The target is a Sel1 repeat family protein from Jiella.

Target sequence: MDIQGFLASVENGGAYVEADLLVDLGMRAALGRDGGVDLVSAHMYFNLADRKGAAGAAVYRQDVAQQMTRAEIVQALKAARHWLSLH

Starting antibody Fv, with the heavy and light chains each numbered sequentially: VH: QVQLVQSGAEVKKPGASVKVSCKASGYTFTSSVIHWVRQAPGQGLEWMGEINTQLRIKNYNEKFNTRVTMTRDTSTSTVYMELSSLRSEDTAVYYCVLAVKRSGGATLAYWGQGTTVTVSS VL: DIQLTQSPSFLSASVGDRVTITCSASTSISYLEWYQQKPGKAPKLLIYTSDKLASGVPSRFSGSGSGTEFTLTISSLQPEDFATYYCHQYYSLTATFGQGTKLEIK

The predicted pose of the binder on its target:
Amino acid sequence: MDIQGFLASVENGGAYVEADLLVDLGMRAALGRDGGVDLVSAHMYFNLADRKGAAGAAVYRQDVAQQMTRAEIVQALKAARHWLSLH
Amino acid sequence: QVQLVQSGAEVKKPGASVKVSCKASGYTFTSSVIHWVRQAPGQGLEWMGEINTQLRIKNYNEKFNTRVTMTRDTSTSTVYMELSSLRSEDTAVYYCVLAVKRSGGATLAYWGQGTTVTVSS
Amino acid sequence: DIQLTQSPSFLSASVGDRVTITCSASTSISYLEWYQQKPGKAPKLLIYTSDKLASGVPSRFSGSGSGTEFTLTISSLQPEDFATYYCHQYYSLTATFGQGTKLEIK
């Protein structure tokens, strides 16, 4: 499933999201595949992946966090909580 | 003003390794993504992988995943691509490429001059 | 991985001709790029986001398409357009190039 099909599946009531897909979303954000490097989204997706047990996600999240401002980290944590409330 | 300057040509034997450098200037090195693309003689372009220069996050083409290593040195604004267990099929010009964000994604906008790697017995 | 197949693989045309090159993707993708490569040189970006002209690229170049089928058009071929053309996608994490179309000018 490509990333657009994944996002559509989640929006259409797919409650379960595999940790591997969340790692892929974090990678896309960290590598700027959708419009530039997006550290806030990368942190959010790696955080969510870590919560679901993806090996190595915590290390990716920490690597990204080290390059973020405090405000950006707060924004990413809020986005993760919001994401969890919807899924 | 953006420049990517690569290390010089290499001649290697099968089974050896090669490490190509790519020194960046004319832009902020951190928060960028560098790609590596190769081209065998008379052949097309082949994407090898990418590295975020601020993070340690990398993404390799699965074809090369066991043999390629991409690293960076922020103090010298340099990225490296190392390819191990070389075969004659690895004979190619290797390019480093800076991705630049545009609407809808990132484009391979600035290319290094290329580094010729020749693998022969 | 997303395969990109270009058609034709090579093409011979005269100055002034209209030239069209096709790129077919193995699955639907949202955007595609086109690159020009002259002998002995690194590739140069022509078209990004399927139909947007890169800075400094002559207006005789245009791109179109969506889904699985994309085209690059040169409206009036010039001597400096002799080159090999590649389509490229990064919609998937594994980016790929088409096999290339070599354009020879008679």

Every structure and outcome here comes from computer prediction, and none has been measured in an assay.

## Mutant 1: light position 93

Light p.Leu93Asp, in CDR-L3, is predicted to bind far more weakly than the starting design. Leucine lies against the target's Asp24, Met27 and Arg28. Aspartate keeps the backbone hydrogen bond to target Arg33 and gains a salt bridge with Arg28, but it also brings a negative charge close to Asp24. That repulsion probably outweighs the new bridge. The starting design remains the running best.

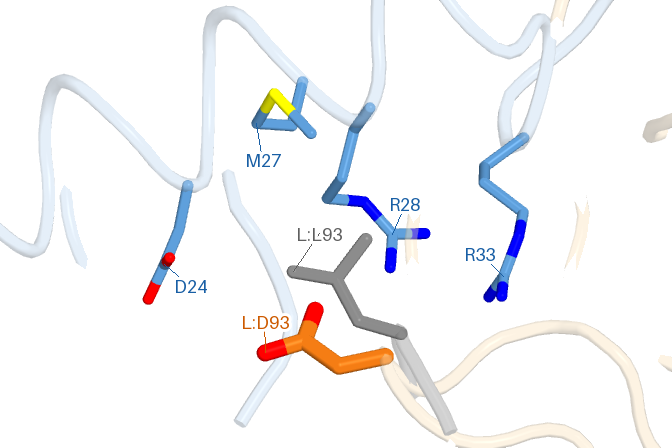
Light p.Leu93Asp beside target Asp24, Met27, Arg28 and Arg33, with the old side chain in gray, the new one in orange and the target in blue. Only one of the repeated predictions is pictured each time, with dashes for its possible hydrogen bonds; a bond that most other predictions lack is treated as absent in the text.

## Mutant 2: heavy position 31

With heavy p.Ser31Asn, in CDR-H1, predicted binding is improved. Serine only grazes target Val37, while the longer asparagine brushes Leu39 as well. Elsewhere, heavy Arg56 settles against target Asp63. A slightly closer fit may be the reason, though such light contacts explain little. This mutant becomes the running best.

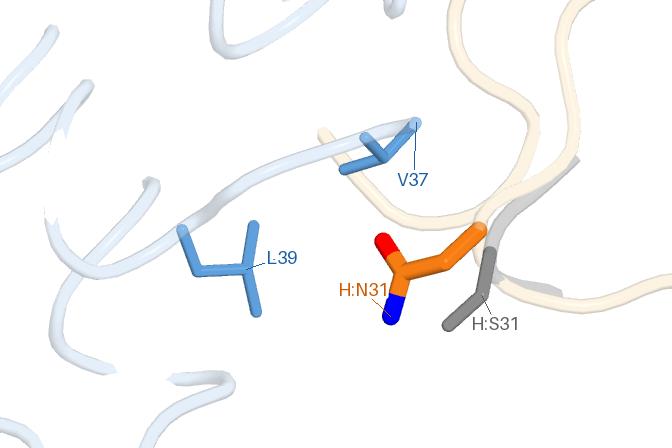
Heavy p.Ser31Asn near target Val37 and Leu39.

## Mutant 3: heavy 33 and light 90

Heavy p.Val33His in CDR-H1 and light p.Tyr90Glu in CDR-L3 together send computed binding sharply down. Histidine still meets target Leu31, as valine does, and glutamate adds a salt bridge to the contacts tyrosine makes with target Arg33. However, heavy Asn52 loses its hydrogen bond to the backbone of target Ala30, and heavy Ile57 loses touch with that same residue. The bulkier histidine may be nudging CDR-H2 aside, but the two mutations cannot be judged separately. Neither is kept.

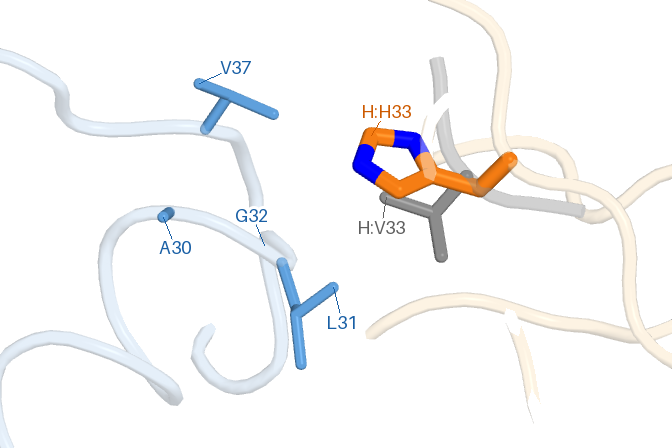
Heavy p.Val33His with target Ala30, Leu31, Gly32 and Val37.

## Mutant 4: heavy 107 and light 90

The pairing of heavy p.Thr107Val in CDR-H3 with light p.Tyr90Leu is predicted to bind more tightly. Neither threonine nor valine at heavy 107 makes lasting contact with the target. Leucine at light 90, like tyrosine, rests against target Arg33 and hydrogen-bonds to it through the backbone.

The new feature is a backbone-to-backbone hydrogen bond between heavy Ala106 and Arg33. Either mutation, or both, might help CDR-H3 settle against this target loop. Both join heavy Asn31 in the running best.

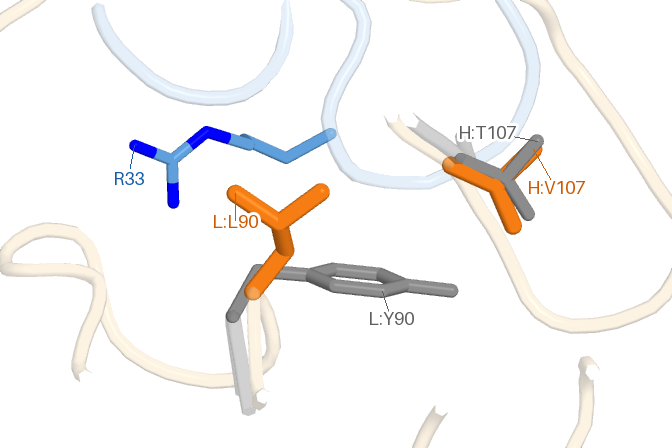
Light p.Tyr90Leu and heavy p.Thr107Val, shown with target Arg33.

## Mutant 5: heavy position 59

Heavy p.Asn59Asp, in CDR-H2, lowers predicted affinity. Asparagine sits against target Leu31, and aspartate trades that contact for a salt bridge with target Arg33. That arginine already pairs with heavy Glu50, so another acid may add little while being costly to strip of water beside a leucine. The running best keeps asparagine.

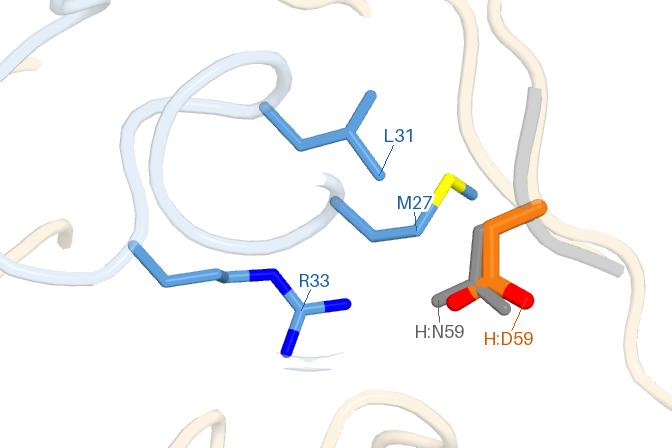
Heavy p.Asn59Asp among target Met27, Leu31 and Arg33.

## Mutant 6: heavy 31 and 57

Predicted binding is reduced when heavy p.Asn31Phe is combined with heavy p.Ile57Leu in CDR-H2. In the running best, Asn31 leans on target Val37, whereas phenylalanine finds no steady partner. Leucine at 57 fills the same hydrophobic patch as isoleucine, formed by target Met27, Ala30, Leu31, Phe46 and Tyr60. Heavy Gln54 also loses its hydrogen bond to target Gln67. The contacts cast more suspicion on the phenylalanine without isolating it, and both mutations are dropped.

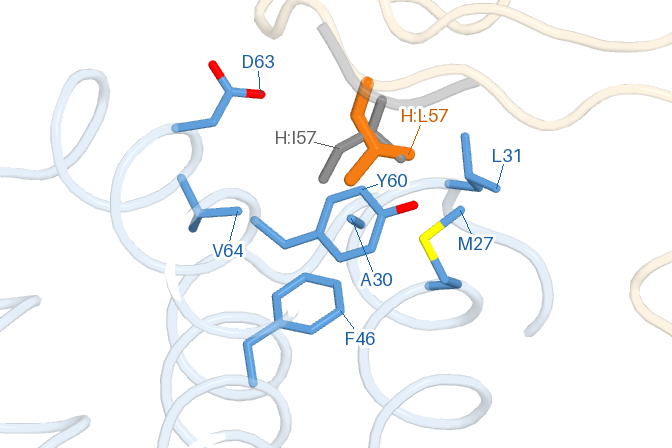
Heavy p.Ile57Leu facing target Met27, Ala30, Leu31, Phe46 and Tyr60, with Asp63 and Val64 also drawn.

## Mutant 7: heavy position 55

Heavy p.Leu55Arg, in CDR-H2, is predicted to weaken binding greatly. Leucine nestles among target Leu39, Asp63, Val64 and Gln67. Arginine gives up Val64, which heavy Ile57 now touches, and reaches out to hydrogen-bond with target Gln66. Light Leu90 also slips off the side of target Arg33. A long, charged side chain seems poorly suited to this partly hydrophobic site, even with an acid nearby. Leucine stays.

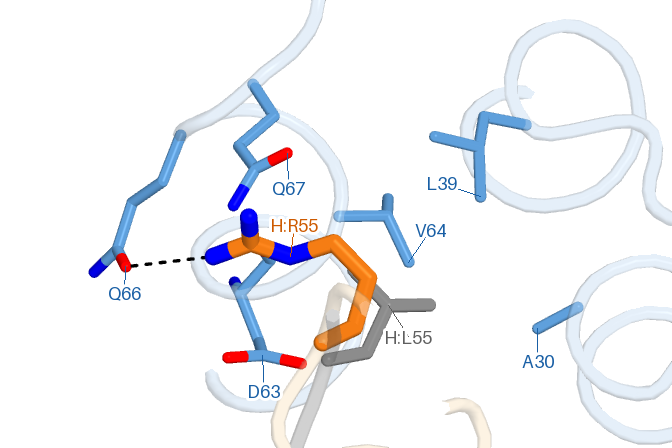
Heavy p.Leu55Arg with target Ala30, Leu39, Asp63, Val64, Gln66 and Gln67.

## Mutant 8: heavy 57 and light 90

Heavy p.Ile57Leu, now alongside light p.Leu90Pro, leaves predicted binding essentially unchanged. Leucine again covers the hydrophobic patch and adds a backbone hydrogen bond to target Asp63. Proline keeps the backbone bond to target Arg33 but no longer nestles against it, and heavy Ala106 loses its own bond to that residue. Gains and losses may cancel, or each may be small. Leucine at heavy 57 is evidently tolerated in this pairing, but the running best stands.

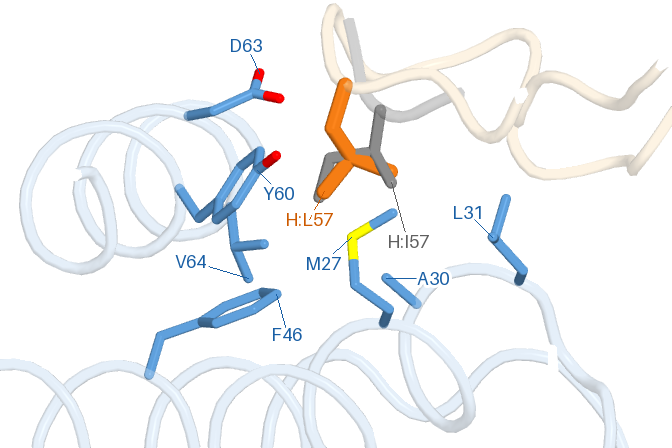
Heavy p.Ile57Leu amid target Met27, Ala30, Leu31, Phe46, Tyr60, Asp63 and Val64.

## Mutant 9: heavy 59 and light 93

Computed binding goes down with heavy p.Asn59Glu plus light p.Leu93His. Glutamate only skims target Met27 and Leu31, where asparagine sits firmly against Leu31. Histidine exchanges leucine's packing for a hydrogen bond to target Asp24 and retains the backbone bond to Arg33. Heavy Glu50 draws closer to Arg33, while heavy Asn31 and Leu55 lose target Val37 and Leu39, respectively. The result fits mutant 5 in disfavoring an acid at heavy 59, although histidine may share responsibility. Neither is carried forward.

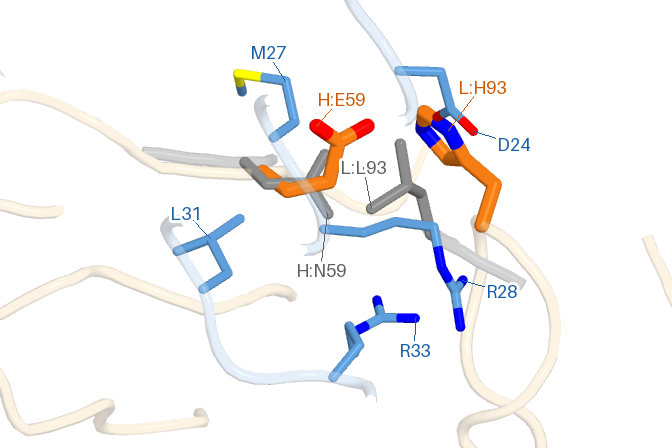
Light p.Leu93His and heavy p.Asn59Glu with target Asp24, Met27, Arg28, Leu31 and Arg33.

## Mutant 10: heavy 35 and 50

For heavy p.His35Gln in CDR-H1 with heavy p.Glu50Leu in CDR-H2, predicted affinity is much lower. In the running best, His35 just reaches target Arg33, while Glu50 forms a salt bridge with it and lies against target Leu31. The mutant cannot be placed reliably on the target, so its contacts are unknown. Leucine cannot supply that salt bridge, which is a plausible cause, but the glutamine may matter too. The pair is discarded.

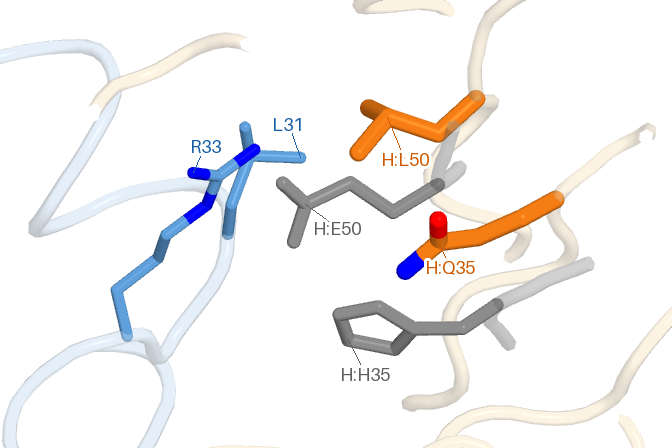
Heavy p.Glu50Leu and p.His35Gln, shown with target Leu31 and Arg33.

## Mutant 11: heavy position 33

On its own, heavy p.Val33Phe is predicted to bind much more weakly. The ring reaches beyond valine's partner, target Leu31, to Gly32 and Val37. Yet heavy Ile57 loses Leu31, and heavy Gln54 loses its hydrogen bond to target Gln67. As in mutant 3, a ring at this position comes with lost CDR-H2 contacts, which suggests that there is room only for a small side chain. Valine is retained.

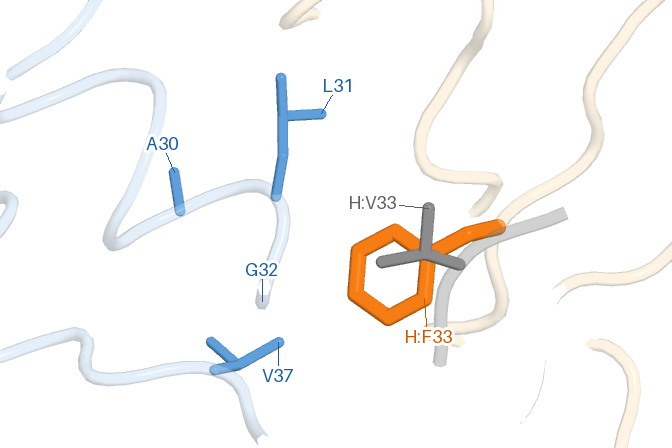
Heavy p.Val33Phe beside target Ala30, Leu31, Gly32 and Val37.

## Mutant 12: heavy 106 and light 90

Heavy p.Ala106Asp in CDR-H3, together with the reversion light p.Leu90Tyr, greatly reduces predicted binding. Tyrosine makes the same kinds of contact with target Arg33 as leucine. At heavy 106, the backbone bond shifts from Arg33 to target Gly32, and aspartate presses against that glycine and hydrogen-bonds to the backbone of Gly36. Fitting a charge against this glycine-rich loop may be costly, though the reversion could also undo some of the gain in mutant 4. The running best is unchanged.

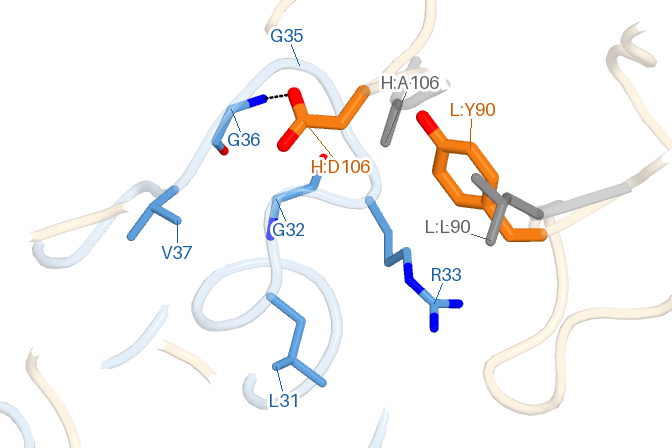
Heavy p.Ala106Asp and light p.Leu90Tyr with target Leu31, Gly32, Arg33, Gly35, Gly36 and Val37.

## Mutant 13: light position 54

Light p.Ala54Glu, in CDR-L2, makes no appreciable difference to computed binding. Neither residue has a stable contact with the target, so the added charge probably just faces solvent. It is not kept.

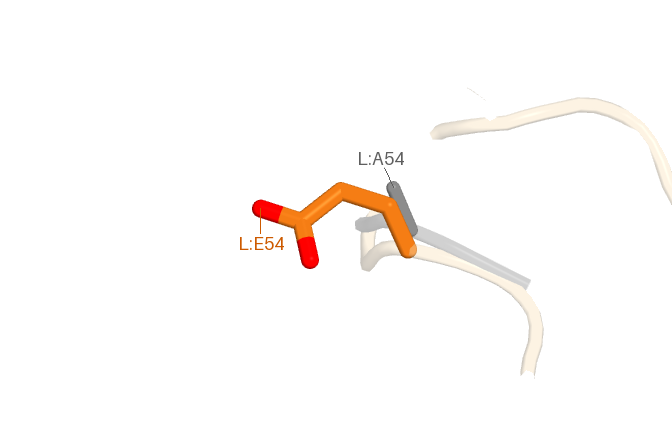
Light p.Ala54Glu, with no target residue close enough to draw.

## Mutant 14: light position 50

Predicted affinity is about the same with light p.Ser50Thr, also in CDR-L2. Serine and threonine both stay clear of the target. Light Tyr91 picks up contact with target Gln4, to no evident benefit, and the running best keeps serine.

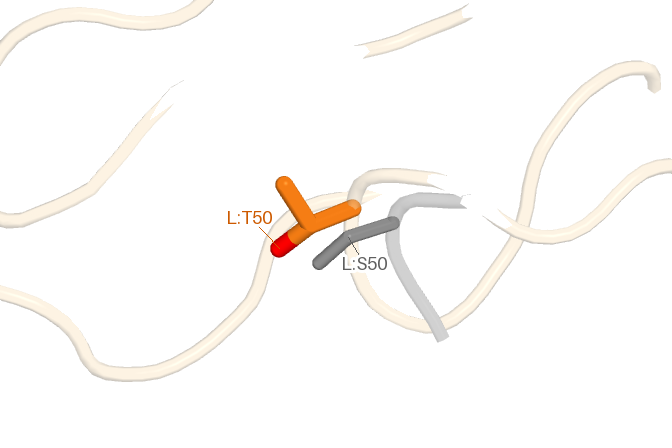
Light p.Ser50Thr, with no target residue near enough to appear.

## Mutant 15: light position 91

With light p.Tyr91Trp, in CDR-L3, computed binding holds steady. Both residues hydrogen-bond to target Arg28 through the backbone, which may be why the choice of ring matters little. Light Leu90 loses its packing against target Arg33 without a clear penalty. Tyrosine remains in place.

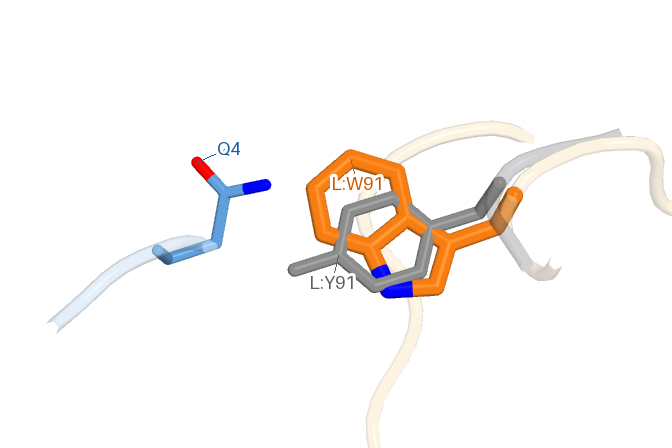
Light p.Tyr91Trp near target Gln4.

## Mutant 16: light position 93

Light p.Leu93Asn is predicted to bind about as tightly as the running best. Asparagine replaces leucine's packing against target Asp24, Met27 and Arg28 with a hydrogen bond to Arg28, and preserves the backbone bond to Arg33. Heavy Leu55 and Asn59 lose contact with target Leu39 and Leu31, respectively. The mutation is not adopted.

The comparison with mutant 1 is useful, although the backgrounds differ. Asparagine and aspartate have nearly the same shape, so the earlier penalty probably comes from charge more than from losing leucine.

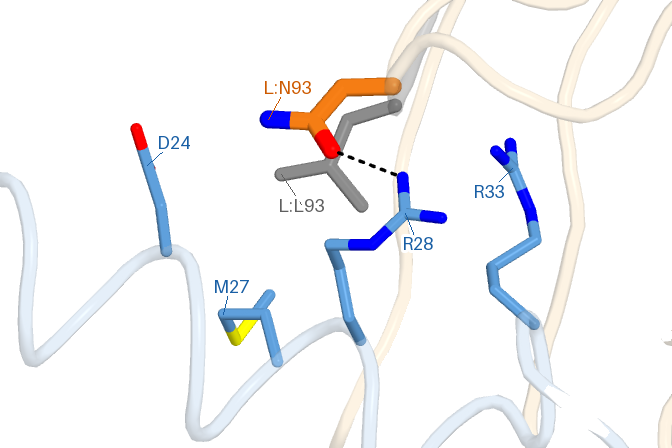
Light p.Leu93Asn with target Asp24, Met27, Arg28 and Arg33.

## What this target wants

The best design overall is mutant 4, carrying heavy p.Ser31Asn, heavy p.Thr107Val and light p.Tyr90Leu. It has a confidently modelled interface and is predicted to bind more tightly than the start.

Final sequence: VH: QVQLVQSGAEVKKPGASVKVSCKASGYTFTNSVIHWVRQAPGQGLEWMGEINTQLRIKNYNEKFNTRVTMTRDTSTSTVYMELSSLRSEDTAVYYCVLAVKRSGGAVLAYWGQGTTVTVSS VL: DIQLTQSPSFLSASVGDRVTITCSASTSISYLEWYQQKPGKAPKLLIYTSDKLASGVPSRFSGSGSGTEFTLTISSLQPEDFATYYCHQLYSLTATFGQGTKLEIK

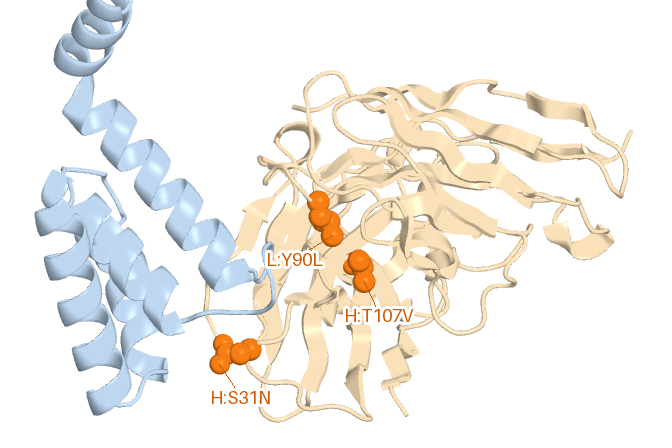
The final complex, with the target in pale blue, the binder in pale orange and side chains that differ from the start as orange spheres.

On the target's helices, the predictions favor compact hydrophobic side chains: heavy Leu55 by target Leu39 and Val64, isoleucine or possibly leucine at heavy 57 on the patch around Phe46, and a small valine at heavy 33 against Leu31. Neutral amides suit the neighboring positions, with heavy Asn31 by target Val37, Asn59 by Leu31, and Asn52 and Gln54 hydrogen-bonding to Ala30 and Gln67.

Around target Arg33, they favor keeping the salt bridge from heavy Glu50 and the backbone hydrogen bonds from light 90, 92 and 93 and heavy Ala106. Light Leu90 and heavy Val107 are supported as a pair. Light 93 accepts leucine or asparagine, light 91 takes tyrosine or tryptophan, and the CDR-L2 mutations tried matter little.

The predictions argue against bulky rings at heavy 33, arginine at heavy 55, and acids at heavy 59 or light 93, with more tentative warnings about phenylalanine at heavy 31 and aspartate at heavy 106. Every mutant that gains a salt bridge to the target's arginines is predicted to bind more weakly, so a new charge is best judged by all of its neighbors.